# Mutating a minibinder against a nuclear transport factor 2 family protein

The binder covers a pocket lined with aromatic and aliphatic side chains, along with the neighboring strands and charged rim, on a nuclear transport factor 2 family protein from an unclassified Saccharopolyspora.

Target sequence: MTDSAQQQIQDVLNAYARACDTRDFDKLAQLVTDDVEIEREDGVHRGKEAFLRVYHQLLGDPEVWSKHLIVNVDVRVDGDSAEVASYFQAPMDKDGQGTIVFGEYADRFRRIDGRWWLSRKGIRIQRIFRADVLR

Starting binder, a helical miniprotein of 71 residues: DEELREELVRRAKEYLTSGDMDRFEEVLDFAQRRFGANMLLRIARSLEGVDLSDPRARRFEDAVSMAQSAL

Modelled complex:
Amino acid sequence: MTDSAQQQIQDVLNAYARACDTRDFDKLAQLVTDDVEIEREDGVHRGKEAFLRVYHQLLGDPEVWSKHLIVNVDVRVDGDSAEVASYFQAPMDKDGQGTIVFGEYADRFRRIDGRWWLSRKGIRIQRIFRADVLR
Amino acid sequence: DEELREELVRRAKEYLTSGDMDRFEEVLDFAQRRFGANMLLRIARSLEGVDLSDPRARRFEDAVSMAQSAL
Repeated sequence: MTDSAQQQIQDVLNAYARACDTRDFDKLAQLVTDDVEIEREDGVHRGKEAFLRVYHQLLGDPEVWSKHLIVNVDVRVDGDSAEVASYFQAPMDKDGQGTIVFGEYADRFRRIDGRWWLSRKGIRIQRIFRADVLR
Repeated sequence: DEELREELVRRAKEYLTSGDMDRFEEVLDFAQRRFGANMLLRIARSLEGVDLSDPRARRFEDAVSMAQSAL
């Protein structure tokens, strides 16, 4: 366990990725601010309720196997605020149909009462690959 | 470059509805190489309600739909 802003933010990102992959929406809600935002290609969704609704809708199929992998994390802290850029990939499989996504996150974090919280998730999907799953 | 993006959406839909799946896939390849996966998402959105009985069209739509779970 580390105390640095960088390590705490990394811990939140790891928990976020696992929550997505396990459809643990309660955990996801525990990682974000009340005024959290998600920015996707379709626009920005503001507030914890709207944020979670996106995740409930898009992660609603439990038959989709996925691993969200967040790497190359660049944390820039300014007081109680942080801009966090990262690469991500997400291999996914349903019924042997494989899809692999590569993209980038442009996130914002805030420190509230000594703890870092995700306050904005920016998602940019850059490449979509098809994959044959071995049978 | 917005004019080119609109043209790619139009051509993708035209080739799919006319059954020219080789050219459909060529448009998809060009769109992703030039403008990234965002163009694939835009093309997929424009195909809402279009007949996707061709297996290659279905695979495209399924892959893009699944890719939206990448959060």

All structures and binding effects here are computed rather than measured, and may be mistaken. Each candidate is compared with the parent sequence, the best design up to that point. Target residues are labelled as such; all others belong to the binder.

## N38H

What does histidine do at this position in helix 3?

Prediction: Predicted binding is essentially unchanged, and the parent sequence stays. Histidine rests against target E41 as asparagine does. Q32 and A37 lose hydrogen bonds to the target backbone, at no evident cost.

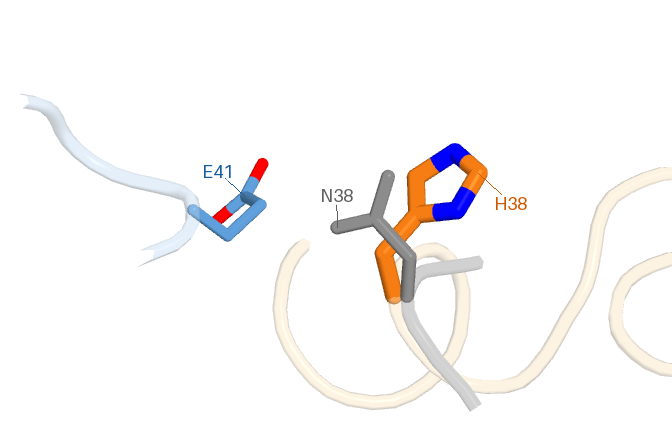
N38H beside target E41, with the old side chain gray, the new one orange and the target blue. Here and below, any dashes link polar atoms that lie close in one sampled model; the text follows the consensus of the predictions, so the two can differ.

## D62N

How does removing a charge from helix 4 affect binding?

Prediction: Predicted affinity rises, and D62N enters the parent sequence. Aspartate has no steady partner, whereas asparagine, whose amide can donate as well as accept, hydrogen-bonds to target Q97. New contacts from R59 to target Q97 and G98 may also contribute.

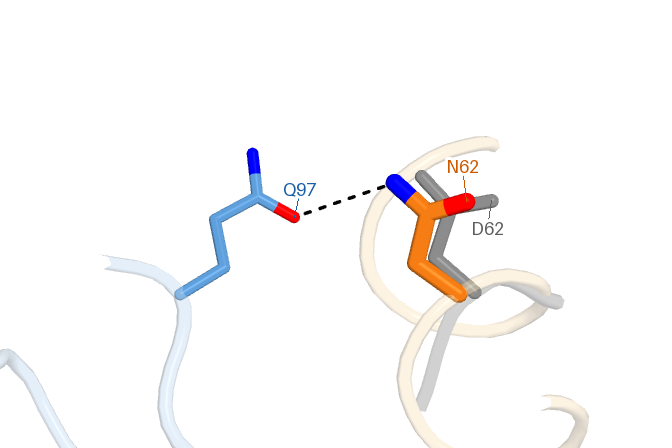
D62N beside target Q97.

## L40V, R59I and L71K

What follows from two branched side chains and a terminal lysine?

Prediction: The calculation strongly disfavors this candidate, which is dropped. It cannot be placed reliably, so its contacts are unknown. In the parent sequence, L71 nestles among target Y55, L58, L59 and I123. A charge there is plausibly costly, although L40 and R59 also touch the target.

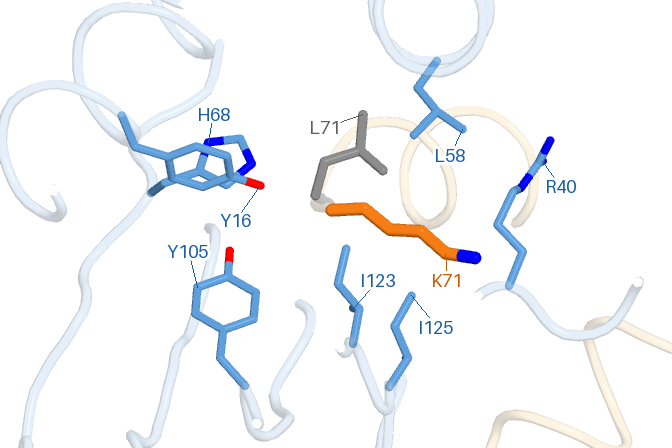
L71K with target Y16, L58, Y105 and I123.

## N38D, R59E and N62D

How does a more acidic binder fare?

Prediction: The set is predicted to strengthen binding and is carried forward. D38 keeps the contact with target E41, adds target R124 and I125, and hydrogen-bonds to the latter's backbone. E59 replaces a like charge near target R130 with a salt bridge, while E25 loses its own bridge there. Together, the gains apparently outweigh losing the bond from N62 to target Q97.

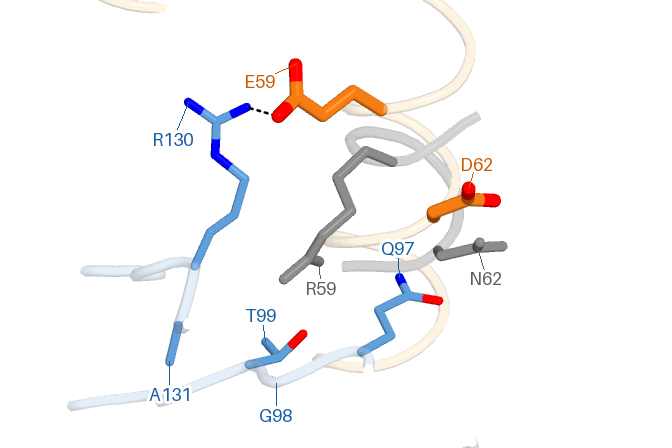
R59E and N62D with target Q97, G98 and R130.

## K13R, D38S, S69A and L71Q

What happens when these substitutions are combined?

Prediction: Predicted affinity falls sharply, and none is kept. Q71 hydrogen-bonds to target R40 but gives up leucine's contacts with target Y55 and L59. S38 and A69 lose hydrogen bonds to the backbone of target I125 and L58, respectively, so the damage may be shared. Position 13 makes no steady contact either way.

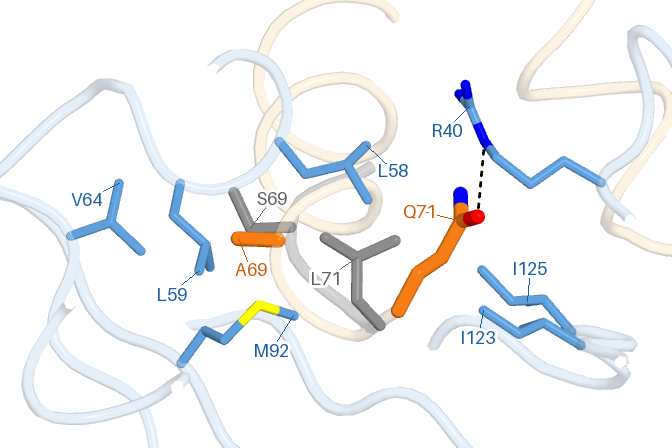
L71Q and S69A with target R40, L58 and L59.

## M66L

Does exchanging methionine for leucine matter here?

Prediction: The calculation is about neutral, so M66 stays. Both side chains lie against target V64, M92, K94 and T99, suggesting that this patch accepts either hydrophobic shape.

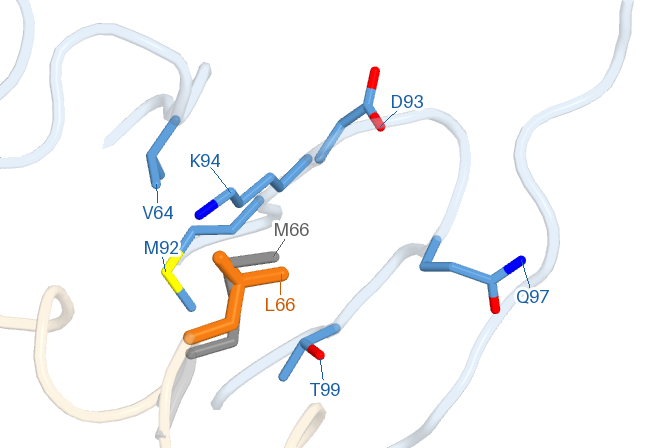
M66L with target V64, M92, K94 and T99.

## Q32L, L41V, M66Q and A70V

What comes of redistributing polar and nonpolar groups?

Prediction: These mutations are predicted to destabilize the complex greatly and are discarded. L32 loses glutamine's hydrogen bond to the backbone of target I128, and polar Q66 loses target V64 and K94. V41 still meets target E41. V70 reaches more of the pocket, including target F88, but added contact does not rescue the set.

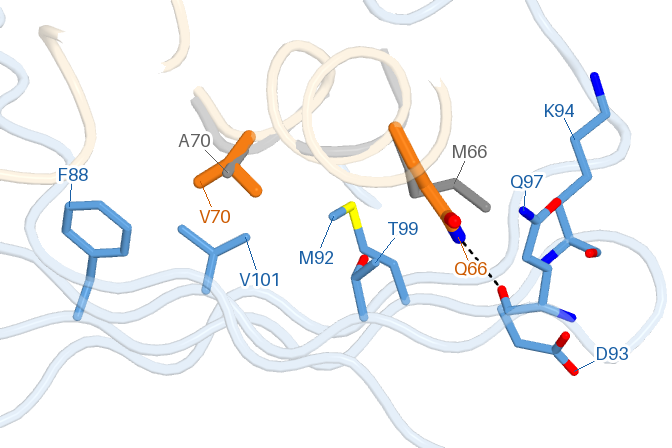
M66Q and A70V with target F88, M92, T99 and V101.

## A37G, D62N, Q68K and S69M

How do these changes to helices 3 and 4 play out?

Prediction: Predicted binding is improved, giving a new parent sequence. M69 trades serine's hydrogen bond to target L58 for nonpolar contact with target L59 and V64, a plausible but unisolated source of the gain. G37 sheds alanine's packing yet keeps its backbone bonds to target I125 and Q126. N62 and K68 only graze the target.

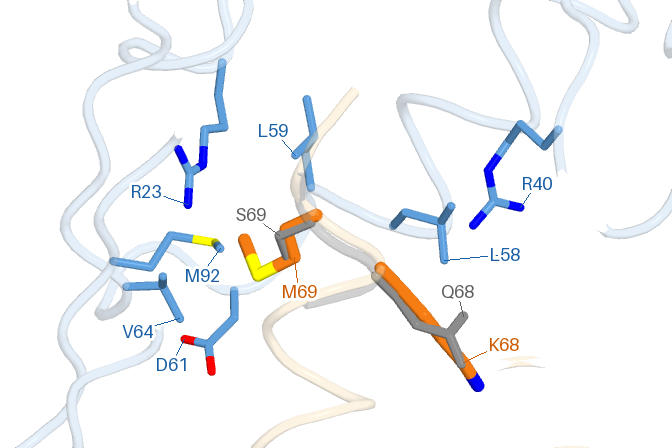
S69M and Q68K with target R40, L58, L59 and V64.

## G37S, K68A and L71Q

What is the effect of serine, alanine and glutamine at these sites?

Prediction: A large drop in predicted affinity rules the set out. S37 adds contacts along target I125 to I128, and position 68 remains peripheral. However, Q71 loses target Y55, L59 and H68, and Q32 lets go of target R127 and I128. A polar amide probably suits the pocket poorly.

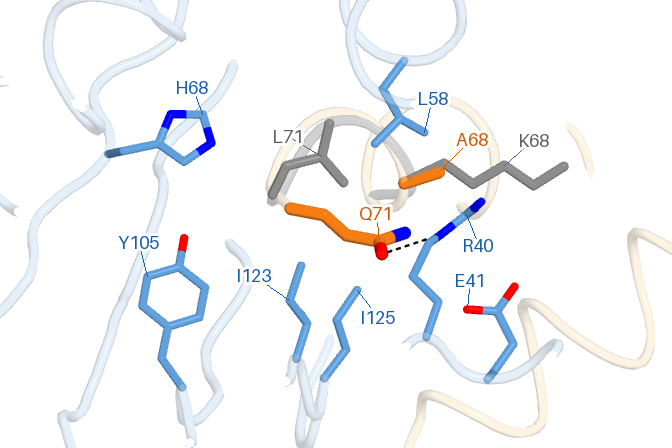
L71Q and K68A with target R40, L58 and I123.

## L16A, E59R and M66L

What results when a charge reversal accompanies two nonpolar swaps?

Prediction: Predicted affinity holds roughly level, and the parent sequence is retained. Position 16 has no steady target contact, and L66 occupies much the same patch as methionine. R59 replaces the salt bridge to target R130 with a like-charge pairing, suggesting that the bridge is dispensable or its loss is offset.

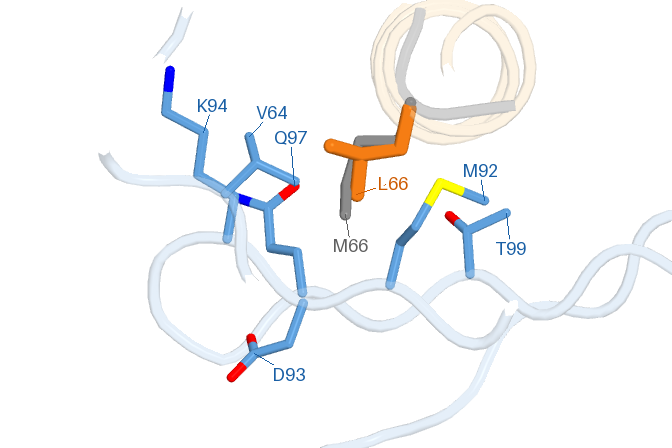
M66L with target V64, K94 and T99.

## R42K, A67V, M69S and L71A

How does the complex respond to resizing these side chains?

Prediction: Binding is predicted to weaken greatly, so the candidate is set aside. A71 keeps backbone bonds to target Y16 and Y105 but, of leucine's packing partners, reaches only target L58, probably leaving the pocket underfilled. S69 loses target L59, while K42 and V67 gain some contact with target E41 and I125, respectively.

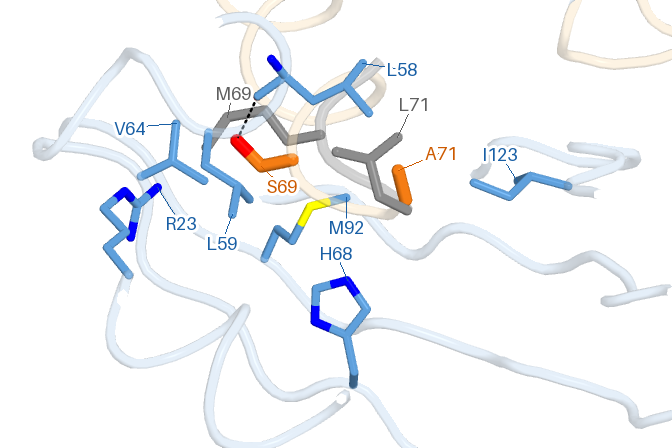
L71A and M69S with target L58, L59, V64 and I123.

## R33K, M66I, A70M and L71F

What does a set with a bulkier tail do?

Prediction: Predicted binding is severely reduced, and the parent sequence stands. M70 and F71 touch more of the pocket, but F71 and M69 both lose target L59, and M69 loses its bond to target H68. The bulk may shift the tail out of position. I66 also loses target D93 and K94, while K33 remains marginal.

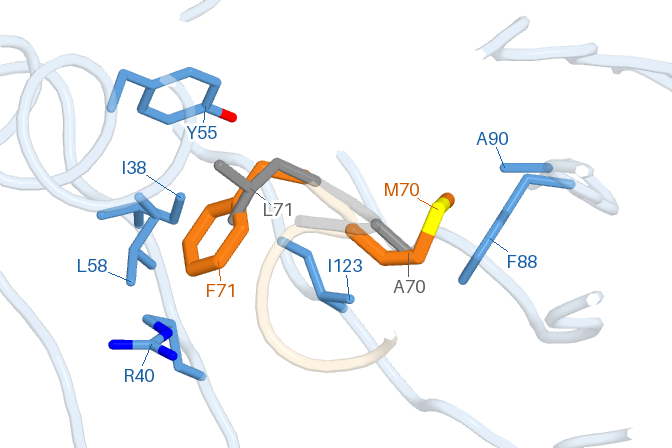
L71F and A70M with target I38, Y55, F88 and I123.

## D38M, L41Y, M66S and A67L

How do three larger residues and one smaller one fare?

Prediction: The set is heavily disfavored by the calculation and is not kept. No dependable bound arrangement emerges, so contacts cannot explain the result. All four replaced residues touch the target in the parent sequence.

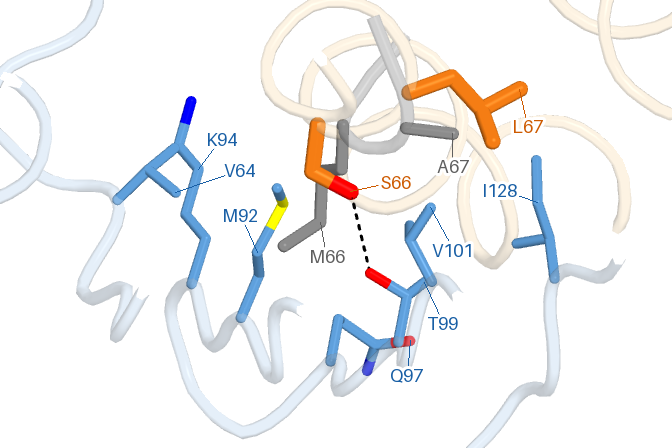
M66S and A67L with target M92, K94, T99 and I128.

## Q32E, G37A, M69S and L71G

What happens with this set, which ends the chain in glycine?

Prediction: Predicted affinity falls steeply, and the mutations are dropped. G71 retains backbone bonds to target Y16, H68 and Y105 but has no side chain to fill the pocket, suggesting those bonds alone are insufficient. E32 also loses hydrogen bonds and S69 loses nonpolar contacts, although A37 regains packing.

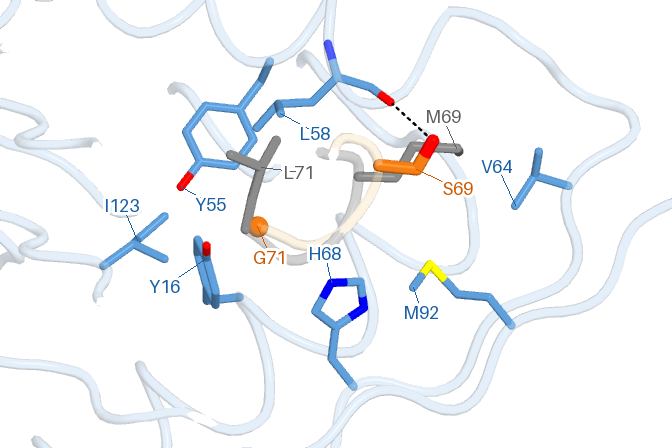
L71G and M69S with target Y16, Y55, L58 and H68.

## R33Y, D38L and L71R

What follows from removing two charges and introducing another?

Prediction: The complex is predicted to be far less stable, leaving the parent sequence in place. The binder's position is too uncertain to assign contacts. Burying arginine in leucine's pocket is a possible cause, as is disturbing the fit of D38 against target I125.

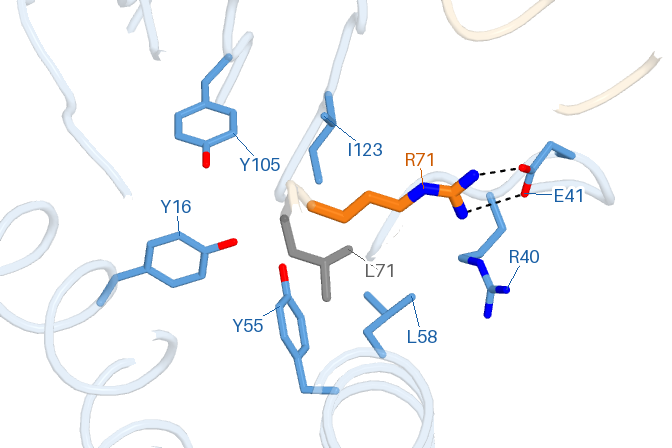
L71R with target Y16, Y55, L58 and Y105.

## L41F

How does an aromatic ring fare at position 41?

Prediction: L41F is predicted to weaken binding and is not adopted. Phenylalanine keeps the contact with target E41 and adds target I125, but neighboring L40 loses target I128. The larger ring may alter how helix 3 sits.

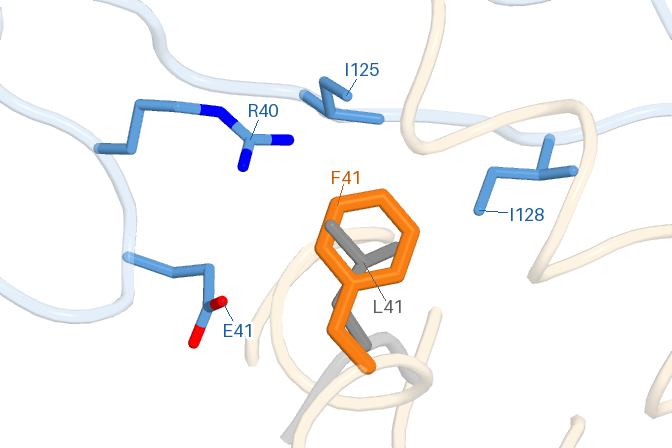
L41F with target E41, I125 and I128.

## The resulting design

The best design carries A37G, N38D, R59E, D62N, Q68K and S69M. Its predicted binding is far better than that of the starting binder, and its interface is modelled with confidence.

Final sequence: DEELREELVRRAKEYLTSGDMDRFEEVLDFAQRRFGGDMLLRIARSLEGVDLSDPRAREFENAVSMAKMAL

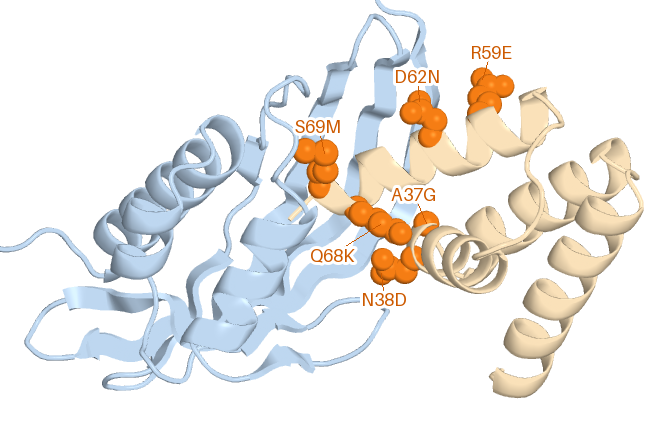
The whole final complex, with the target pale blue, the binder pale orange and side chains that differ from the start as orange spheres.

## What this target wants from a binder

The predictions favor a terminal leucine at 71, with its side chain among target Y55, L58, L59 and I123 and its backbone bonded to target Y16, H68 and Y105. Every candidate that replaces it fares far worse, though always alongside other mutations. Nearby, the favored pattern is methionine at 69, methionine or leucine at 66, and small alanines at 67 and 70.

Along target I125 to I128, the predictions favor hydrogen bonds to the backbone, made by glutamine at 32, glycine or alanine at 37, and aspartate at 38. Asparagine at 62 is favored when tested alone, while the salt bridge from 59 appears optional.

The calculations argue against charged, polar, tiny or aromatic residues at 71, phenylalanine at 41 and, more tentatively, polar residues at 66 or extra bulk at 67 and 70.